The surface covered by this nanobody lay across helices and loops of a glutaredoxin family protein from the Asgard group, and mixed hydrophobic side chains with arginine and lysine. All structures and outcomes here are a model's predictions, unverified by experiment.

Target sequence: MHENLDFVKEDGEKNPCDIQVYALSTCGFCKRGLDFLRNNKITFRYIYVDQLKPDQRMKIKRDLRDKFEERLGFPFVVIDGGDKVLVGFTENKWKVAFLEA

Starting nanobody: QVQLQESGGGLVQAGGSLRLSCKASGISARLLHVTWYRQAPGKERELVALINYEGTTDTVDSVKGRFTISRDNVQNTVYLEMNNLKPEDTAVYYCNAVDLDDFEAYWGQGTQVTVSS

Predicted starting complex, target first:
């Protein structure tokens, strides 16, 4: 999703699923979520939406809301190309999603 | 103009309690993700506790069970209740807020918390 954007890939030892994180660079929940993936050595890609041009930010905001019918929250995680989403960081939910196969 | 103002810091003996406040003006706190950070002299700023606009909270392990974050949308304020304070909790405490509508971030000036042994 949004394949024309420059997502940053971080390689880890585990690759349980395709993990695409929409984050805000100043958001504490986003820091918790990205650090969770790093500390558990999970491969993921992310983008800081707040660092994009305003028209791109608004487009991403609309696209995520419309496609997944979810209230927009951050971090917004798209799993396996859209098969599942996680909205917001909750350690227990992220453990289930990424550590318990 | 959006502004955040911390208050409630001070000097307290180990084992004591304080309640910090982060009051927002120029925007409703119900629209914000709010994070408390702290920074001790010579150390990097560290995340302490978080609350999202829906009231979901998270705290770091070093303060879990001792610190509680909450919000009062009528008072437009986010609180950090700090119990069983220890000298290592001594720091300047900052609130940070992120507006999910325009993705702007705001910081307060900080409030000093000093815990004596």
């Amino acid at each position: 999703m949004h394949e024309n954007l420059d997502f940053v890939k971080e390689d880890g030892e585990k690759n349980p699923c395709d993990i695409q994180v929409y984050a805000l660079s100043t958001c504490g929940f986003c820091k918790r979520g990205l650090d969770f993936l790093r500390n558990n050595k999970i491969t993921f890609r992310y983008i800081y939406v707040d660092q994009l041009k305003p028209d791109q930010r608004m487009k991403i905001k609309r696209d995520l809301r419309d496609k997944f019918e979810e209230r927009l929250g951050f971090p917004f995680v798209v799993i396996d190309g859209g098969d599942k989403v996680l909205v917001g960081f909750t350690e227990n939910k992220w453990k289930v999603a990424f550590l318990e196969a | 103009q959006v502004q955040l103002q911390e208050s409630g810091g001070g000097l307290v003996q180990a084992g004591g309690s304080l309640r910090l406040s982060c009051k927002a003006s120029g925007i409703s706190a119900r629209l914000l993700h709010v994070t408390w950070y702290r920074q001790a002299p010579g150390k990097e700023r560290e995340l302490v506790a978080l609350i999202n606009y829906e009231g979901t909270t998270d705290t770091v392990d070093s303060v879990k069970g001792r610190f509680t974050i909450s919000r009062d949308n009528v008072q437009n304020t986010v609180y950090l209740e700090m119990n069983n304070l220890k000298p290592e909790d001594t720091a300047v405490y900052y609130c940070n807020a992120v507006d999910l509508d325009d993705f702007e971030a705001y910081w307060g000036q900080g409030t000093q918390v000093t815990v004596s042994s």

Numbering is sequential along each chain, with no antibody scheme. Substitutions are always in the binder, and each candidate was built on the best design so far.

## Candidate 1: F103W

F103 in CDR3 rested against target L24, V49, D50, R57, K61 and F74. The F103W variant was predicted to bind worse. The model could not place it reliably, and the larger indole may have been too bulky for this pocket.

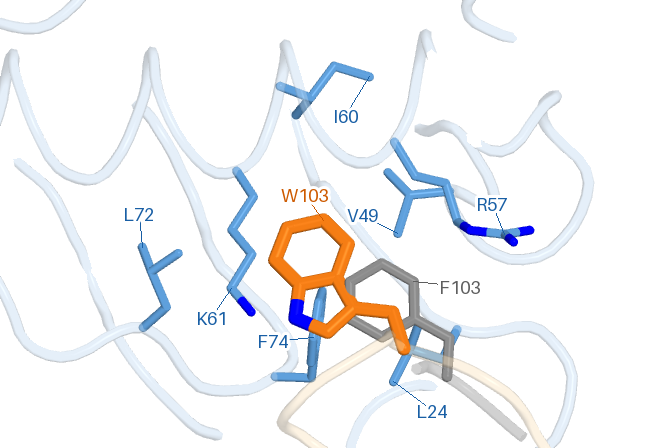
F103W, with the old side chain in gray, the new one in orange and target residues including L24, V49 and F74 in blue. Each close-up shows one of several predicted models, with close polar atoms joined by dashes; the description keeps to bonds found in a majority of the models.

## Candidate 2: R30G

R30 in CDR1 had no consistent contact with the target. Relative to the best design so far, R30G weakened the predicted association. No dependable pose emerged, and the contacts did not explain the loss, though glycine may have loosened the loop.

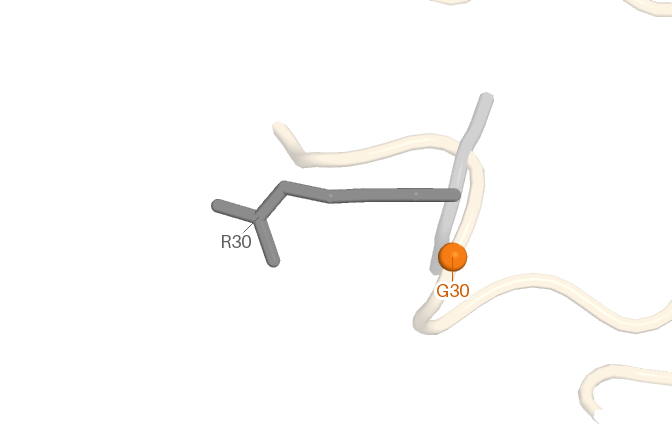
R30G, with no target residue near enough to draw.

## Candidate 3: T35A

T35 in CDR1 only grazed target G28. Predicted binding under T35A was roughly preserved, and the starting design was kept. Alanine made no lasting contact and binder Y53 came off target R71, so neither contact seemed to contribute much.

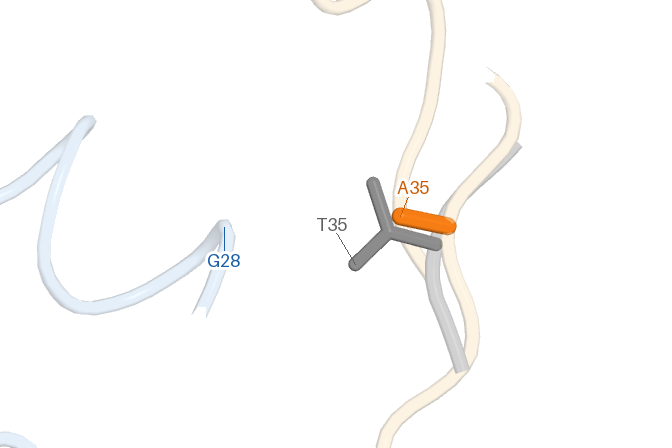
T35A beside target G28.

## Candidate 4: D58Y

D58 in CDR2 formed a salt bridge with target R32. The computed effect of D58Y on binding was a large reduction. The pose became uncertain, plausibly because tyrosine had no negative charge to offer the arginine.

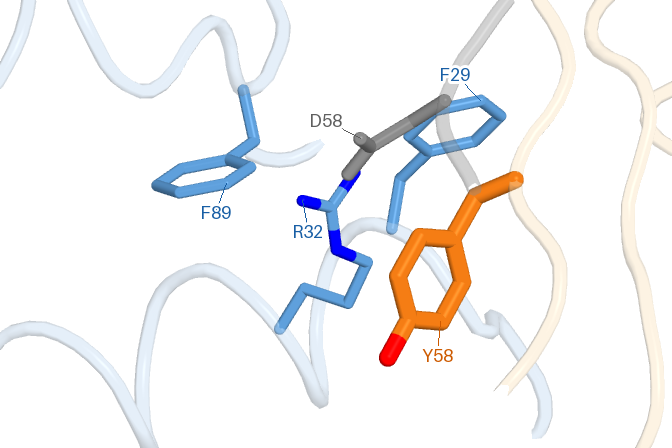
D58Y with target F29, R32 and F89.

## Candidate 5: Y53P, E54G, T56M and F103M

In CDR2, Y53 lay against target R71, E54 formed a salt bridge with it, and T56 brushed target F29. F103 occupied its pocket. Under these substitutions, predicted affinity moved downward. No clear binding mode remained. Losing either the R71 partners or the pocket's aromatic ring could have mattered, but their effects could not be separated.

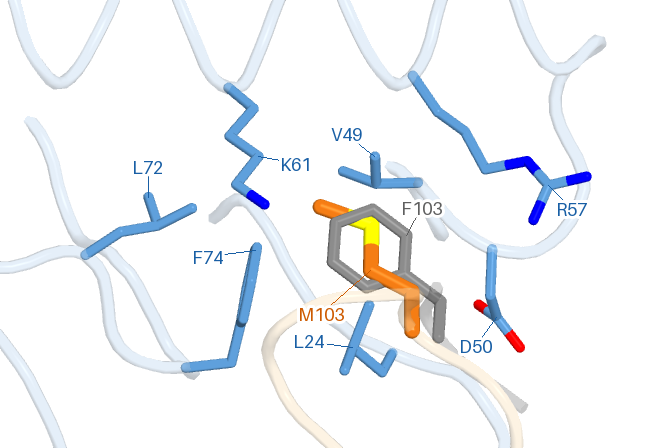
F103M among target residues including L24, V49 and F74.

## Candidate 6: I51K

I51 in CDR2 made only glancing contact with target F29. The I51K variant was predicted to bind far worse. The model found no convincing pose, and so small a contact hardly explained that. This position usually points into a nanobody's core, where lysine could have disturbed the support for CDR2.

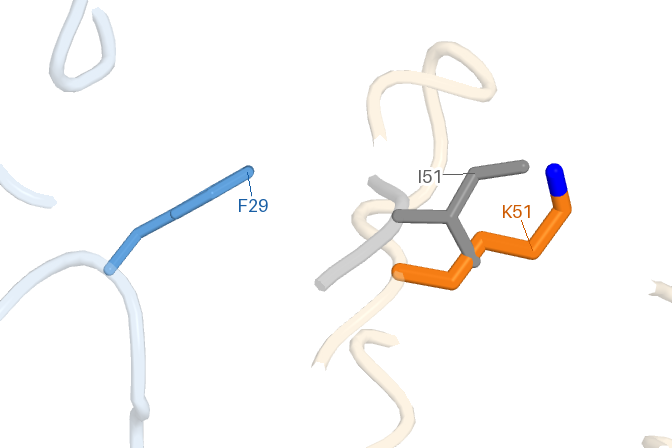
I51K near target F29.

## Candidate 7: V98T

V98 in CDR3 sat against target T26. Compared with the best design so far, V98T weakened the modelled association. Its placement was unreliable. Threonine resembles valine in shape, so the likely cost was a hydroxyl where a nonpolar methyl had been.

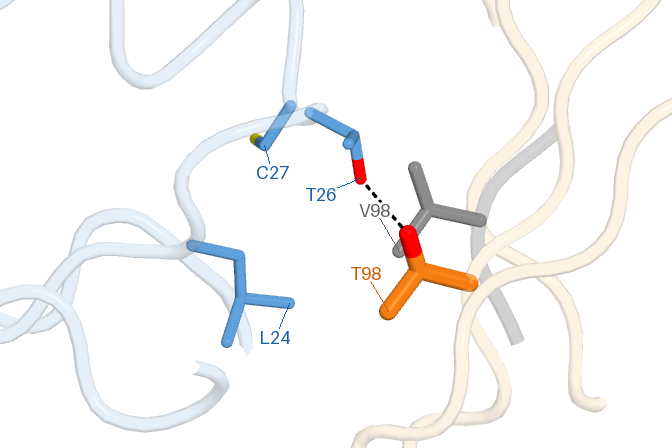
V98T with target L24, T26 and C27.

## Candidate 8: D58G

This substitution removed the CDR2 side chain that paired with target R32. Predicted binding under D58G was severely impaired, and no trustworthy pose was found. With a large and a tiny replacement both faring badly, the missing carboxylate was a likelier explanation than size.

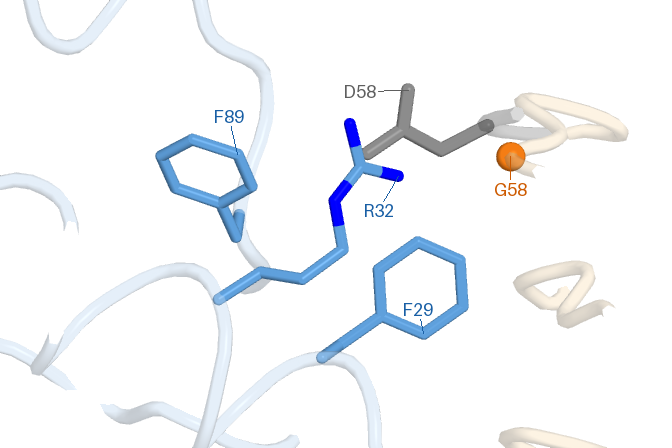
D58G with target F29, R32 and F89.

## Candidate 9: H33E, E54D, T56V and D99G

H33 in CDR1 leaned on target F29, E54 paired with target R71, T56 skimmed target F29, and D99 in CDR3 had no regular partner. The computed effect on binding was a large improvement, and this became the best design so far.

E33 lay against target C27 and F29 and hydrogen bonded to the backbone of G28 and F29. Those two residues begin a helix, where exposed backbone NH groups suit a carboxylate. D54 kept the salt bridge, V56 nestled against target F29 and T90, and G99 made no consistent contact.

Binder L32, D58 and F103 gained contacts with target F74, F29 and L72, respectively. Binder L47 and V98 left target G28 and T26, and binder D101 lost its backbone hydrogen bond to K61. No single substitution could be credited with the gain.

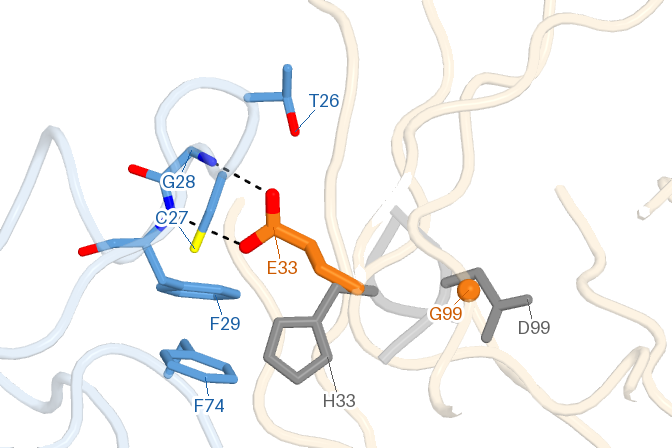
H33E and D99G with target T26, C27, G28, F29 and F74.

## Candidate 10: L32D

Binder L32 in CDR1 now rested on target F74. Under L32D, predicted affinity fell sharply. D32 hydrogen bonded to the F74 backbone, and binder V98 and D101 picked up contacts, but D102 and F103 lost theirs with target R57. A new hydrogen bond apparently could not pay for putting a charge against a hydrophobic patch.

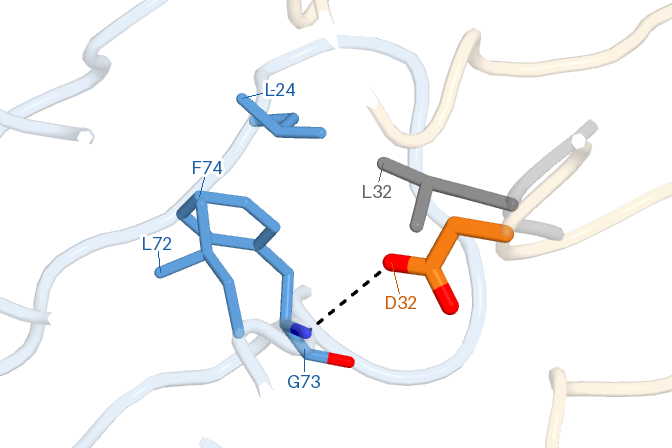
L32D with target L24, L72, G73 and F74.

## Candidate 11: E33Q

E33 touched target C27 and F29 and hydrogen bonded to the G28 and F29 backbone. The E33Q variant was predicted to bind far worse. The binder shifted: Q33 moved to target F74, touching it and hydrogen bonding to its backbone, and binder V56 left F29. Glutamine is nearly the same size, so the charge probably held the original arrangement.

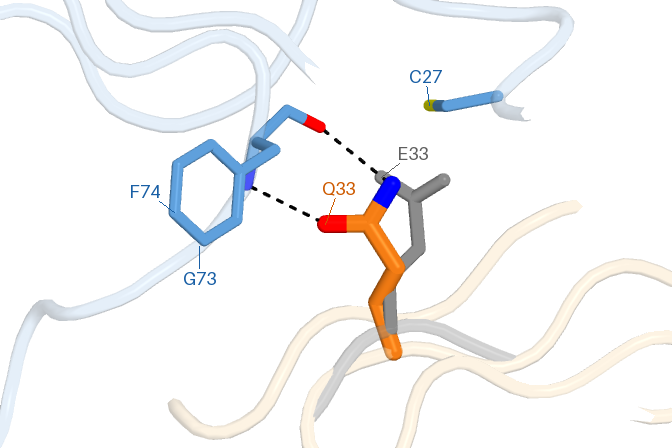
E33Q with target C27, G73 and F74, with the old binder laid onto the new pose.

## Candidate 12: N52D

N52 in CDR2 lay against target F29. Relative to the best design so far, N52D strengthened the predicted association and was carried forward. D52 touched the same residue, so the contacts did not explain the gain. Extra negative charge may have suited this basic surface.

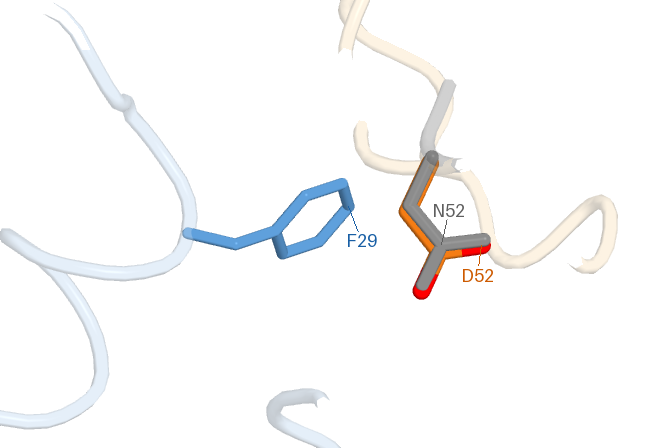
N52D beside target F29.

## Candidate 13: L32V

Binder L32 still sat against target F74. Predicted binding under L32V was impaired. V32 touched target L24 and F74, while binder V98 and F103 gained contacts with target T26 and D50. Despite those additions, the shorter, branched valine presumably fitted less well than leucine, though it cost less than aspartate had.

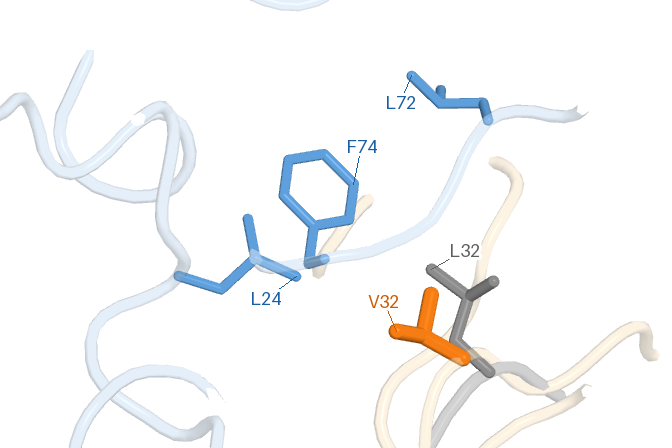
L32V with target L24, L72 and F74.

## Candidate 14: A29S

Binder A29 in CDR1 had no persistent target contact. The computed effect of A29S was about neutral, and it was not adopted. Serine also stayed clear of the target, which probably left its hydroxyl with little to affect.

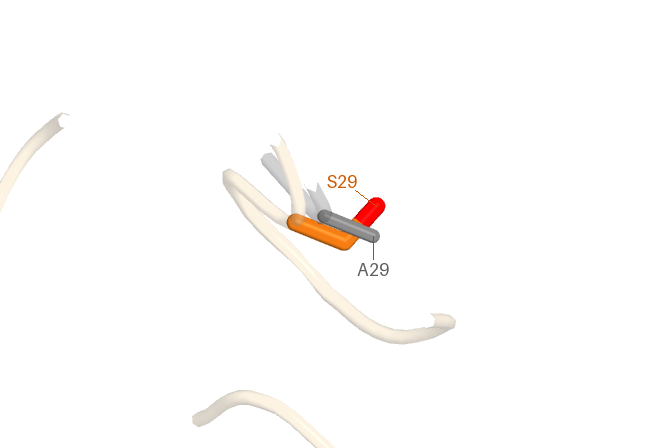
A29S, with no target residue close enough to show.

## Candidate 15: E33S

This put a short, neutral side chain in place of the glutamate bonded to the target's G28 and F29 backbone. Under E33S, predicted affinity dropped steeply. The binder changed position, with S33 simply touching F29. Binder T35 and Y37 found backbone hydrogen bonds to target G28 and T26, but L32, D54 and V56 lost their contacts with target F74, R71 and F29, respectively. As with glutamine, the pose seemed to depend on the carboxylate.

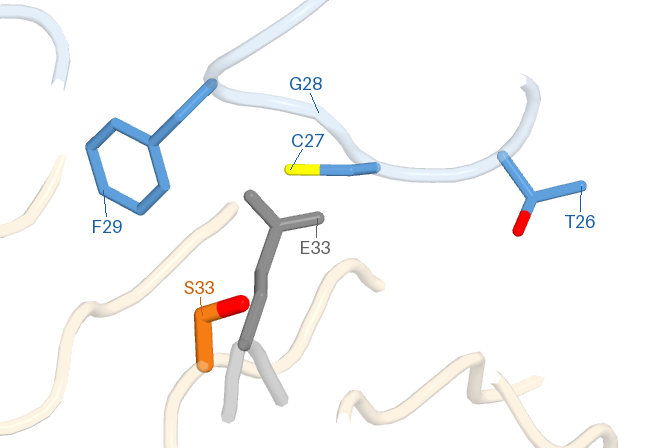
E33S with target T26, C27, G28 and F29.

## Candidate 16: D52V, V56F, F103V and E104D

D52 touched target F29, V56 touched F29 and T90, F103 filled its pocket, and E104 in CDR3 formed a salt bridge with target R57. This variant was predicted to bind far worse. It could not be positioned with confidence. An underfilled pocket, crowding at F29, a lost charge or a shorter reach to R57 could each have contributed.

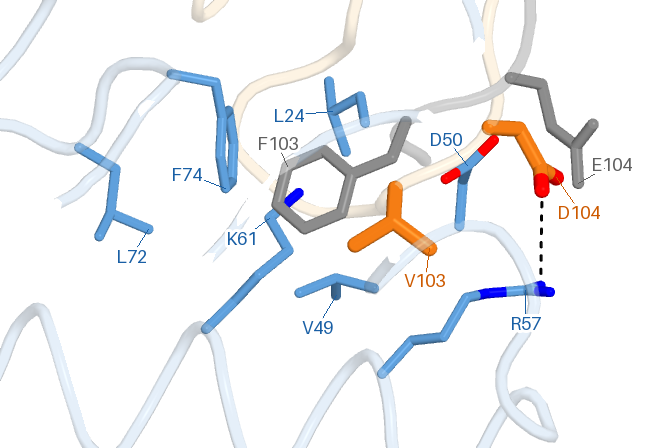
F103V and E104D with target residues including L24, V49, R57, K61 and F74.

## Candidate 17: L100D

L100 in CDR3 made only marginal contact with target K61. Against the best design so far, L100D strengthened the predicted association and was kept. D100 formed a salt bridge and a backbone hydrogen bond with K61, so the likely gain came from giving that lysine an oppositely charged partner.

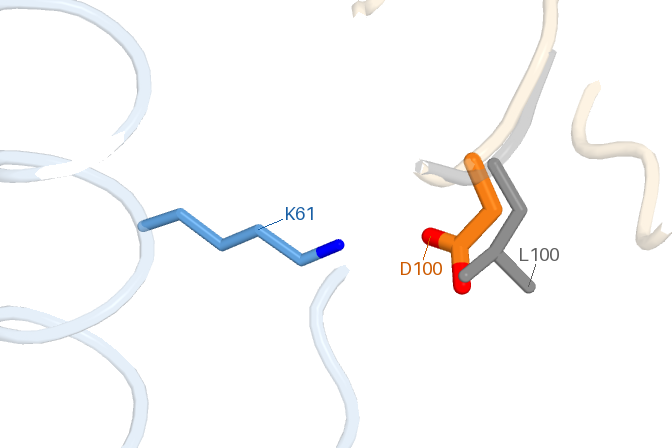
L100D beside target K61.

## The resulting design

Candidate 17 was the best overall, carrying H33E, N52D, E54D, T56V, D99G and L100D. It was predicted to bind far better than the starting nanobody, with a confidently modelled interface.

Final sequence: QVQLQESGGGLVQAGGSLRLSCKASGISARLLEVTWYRQAPGKERELVALIDYDGVTDTVDSVKGRFTISRDNVQNTVYLEMNNLKPEDTAVYYCNAVGDDDFEAYWGQGTQVTVSS

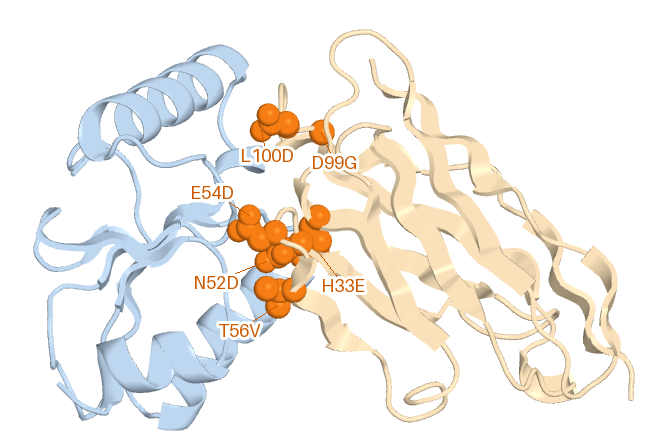
The final complex, with the target in pale blue, the binder in pale orange and the side chains changed from the start as orange spheres.

## What this target wants from a binder

The predictions favored acidic side chains arranged around a hydrophobic center. The clearest preferences were for binder E33 at the helix start formed by target G28 and F29, and binder D58 opposite target R32. Aspartate was also favored at binder positions 52 and 100. In the final model, binder D100 and D101 paired with target K61, and E104 with target R57.

For the center, the predictions favored binder F103 in the pocket around target L24, V49, L72 and F74, with binder L32 against F74. Binder L50 and V56 helped cover target F29, although neither was tested alone.

The changes to avoid, by these predictions, were removing the charge at binder position 33 or 58, making L32 shorter or charged, and enlarging F103. The losses with R30G, I51K and V98T also argued against assuming that a residue with little or no target contact is free to change.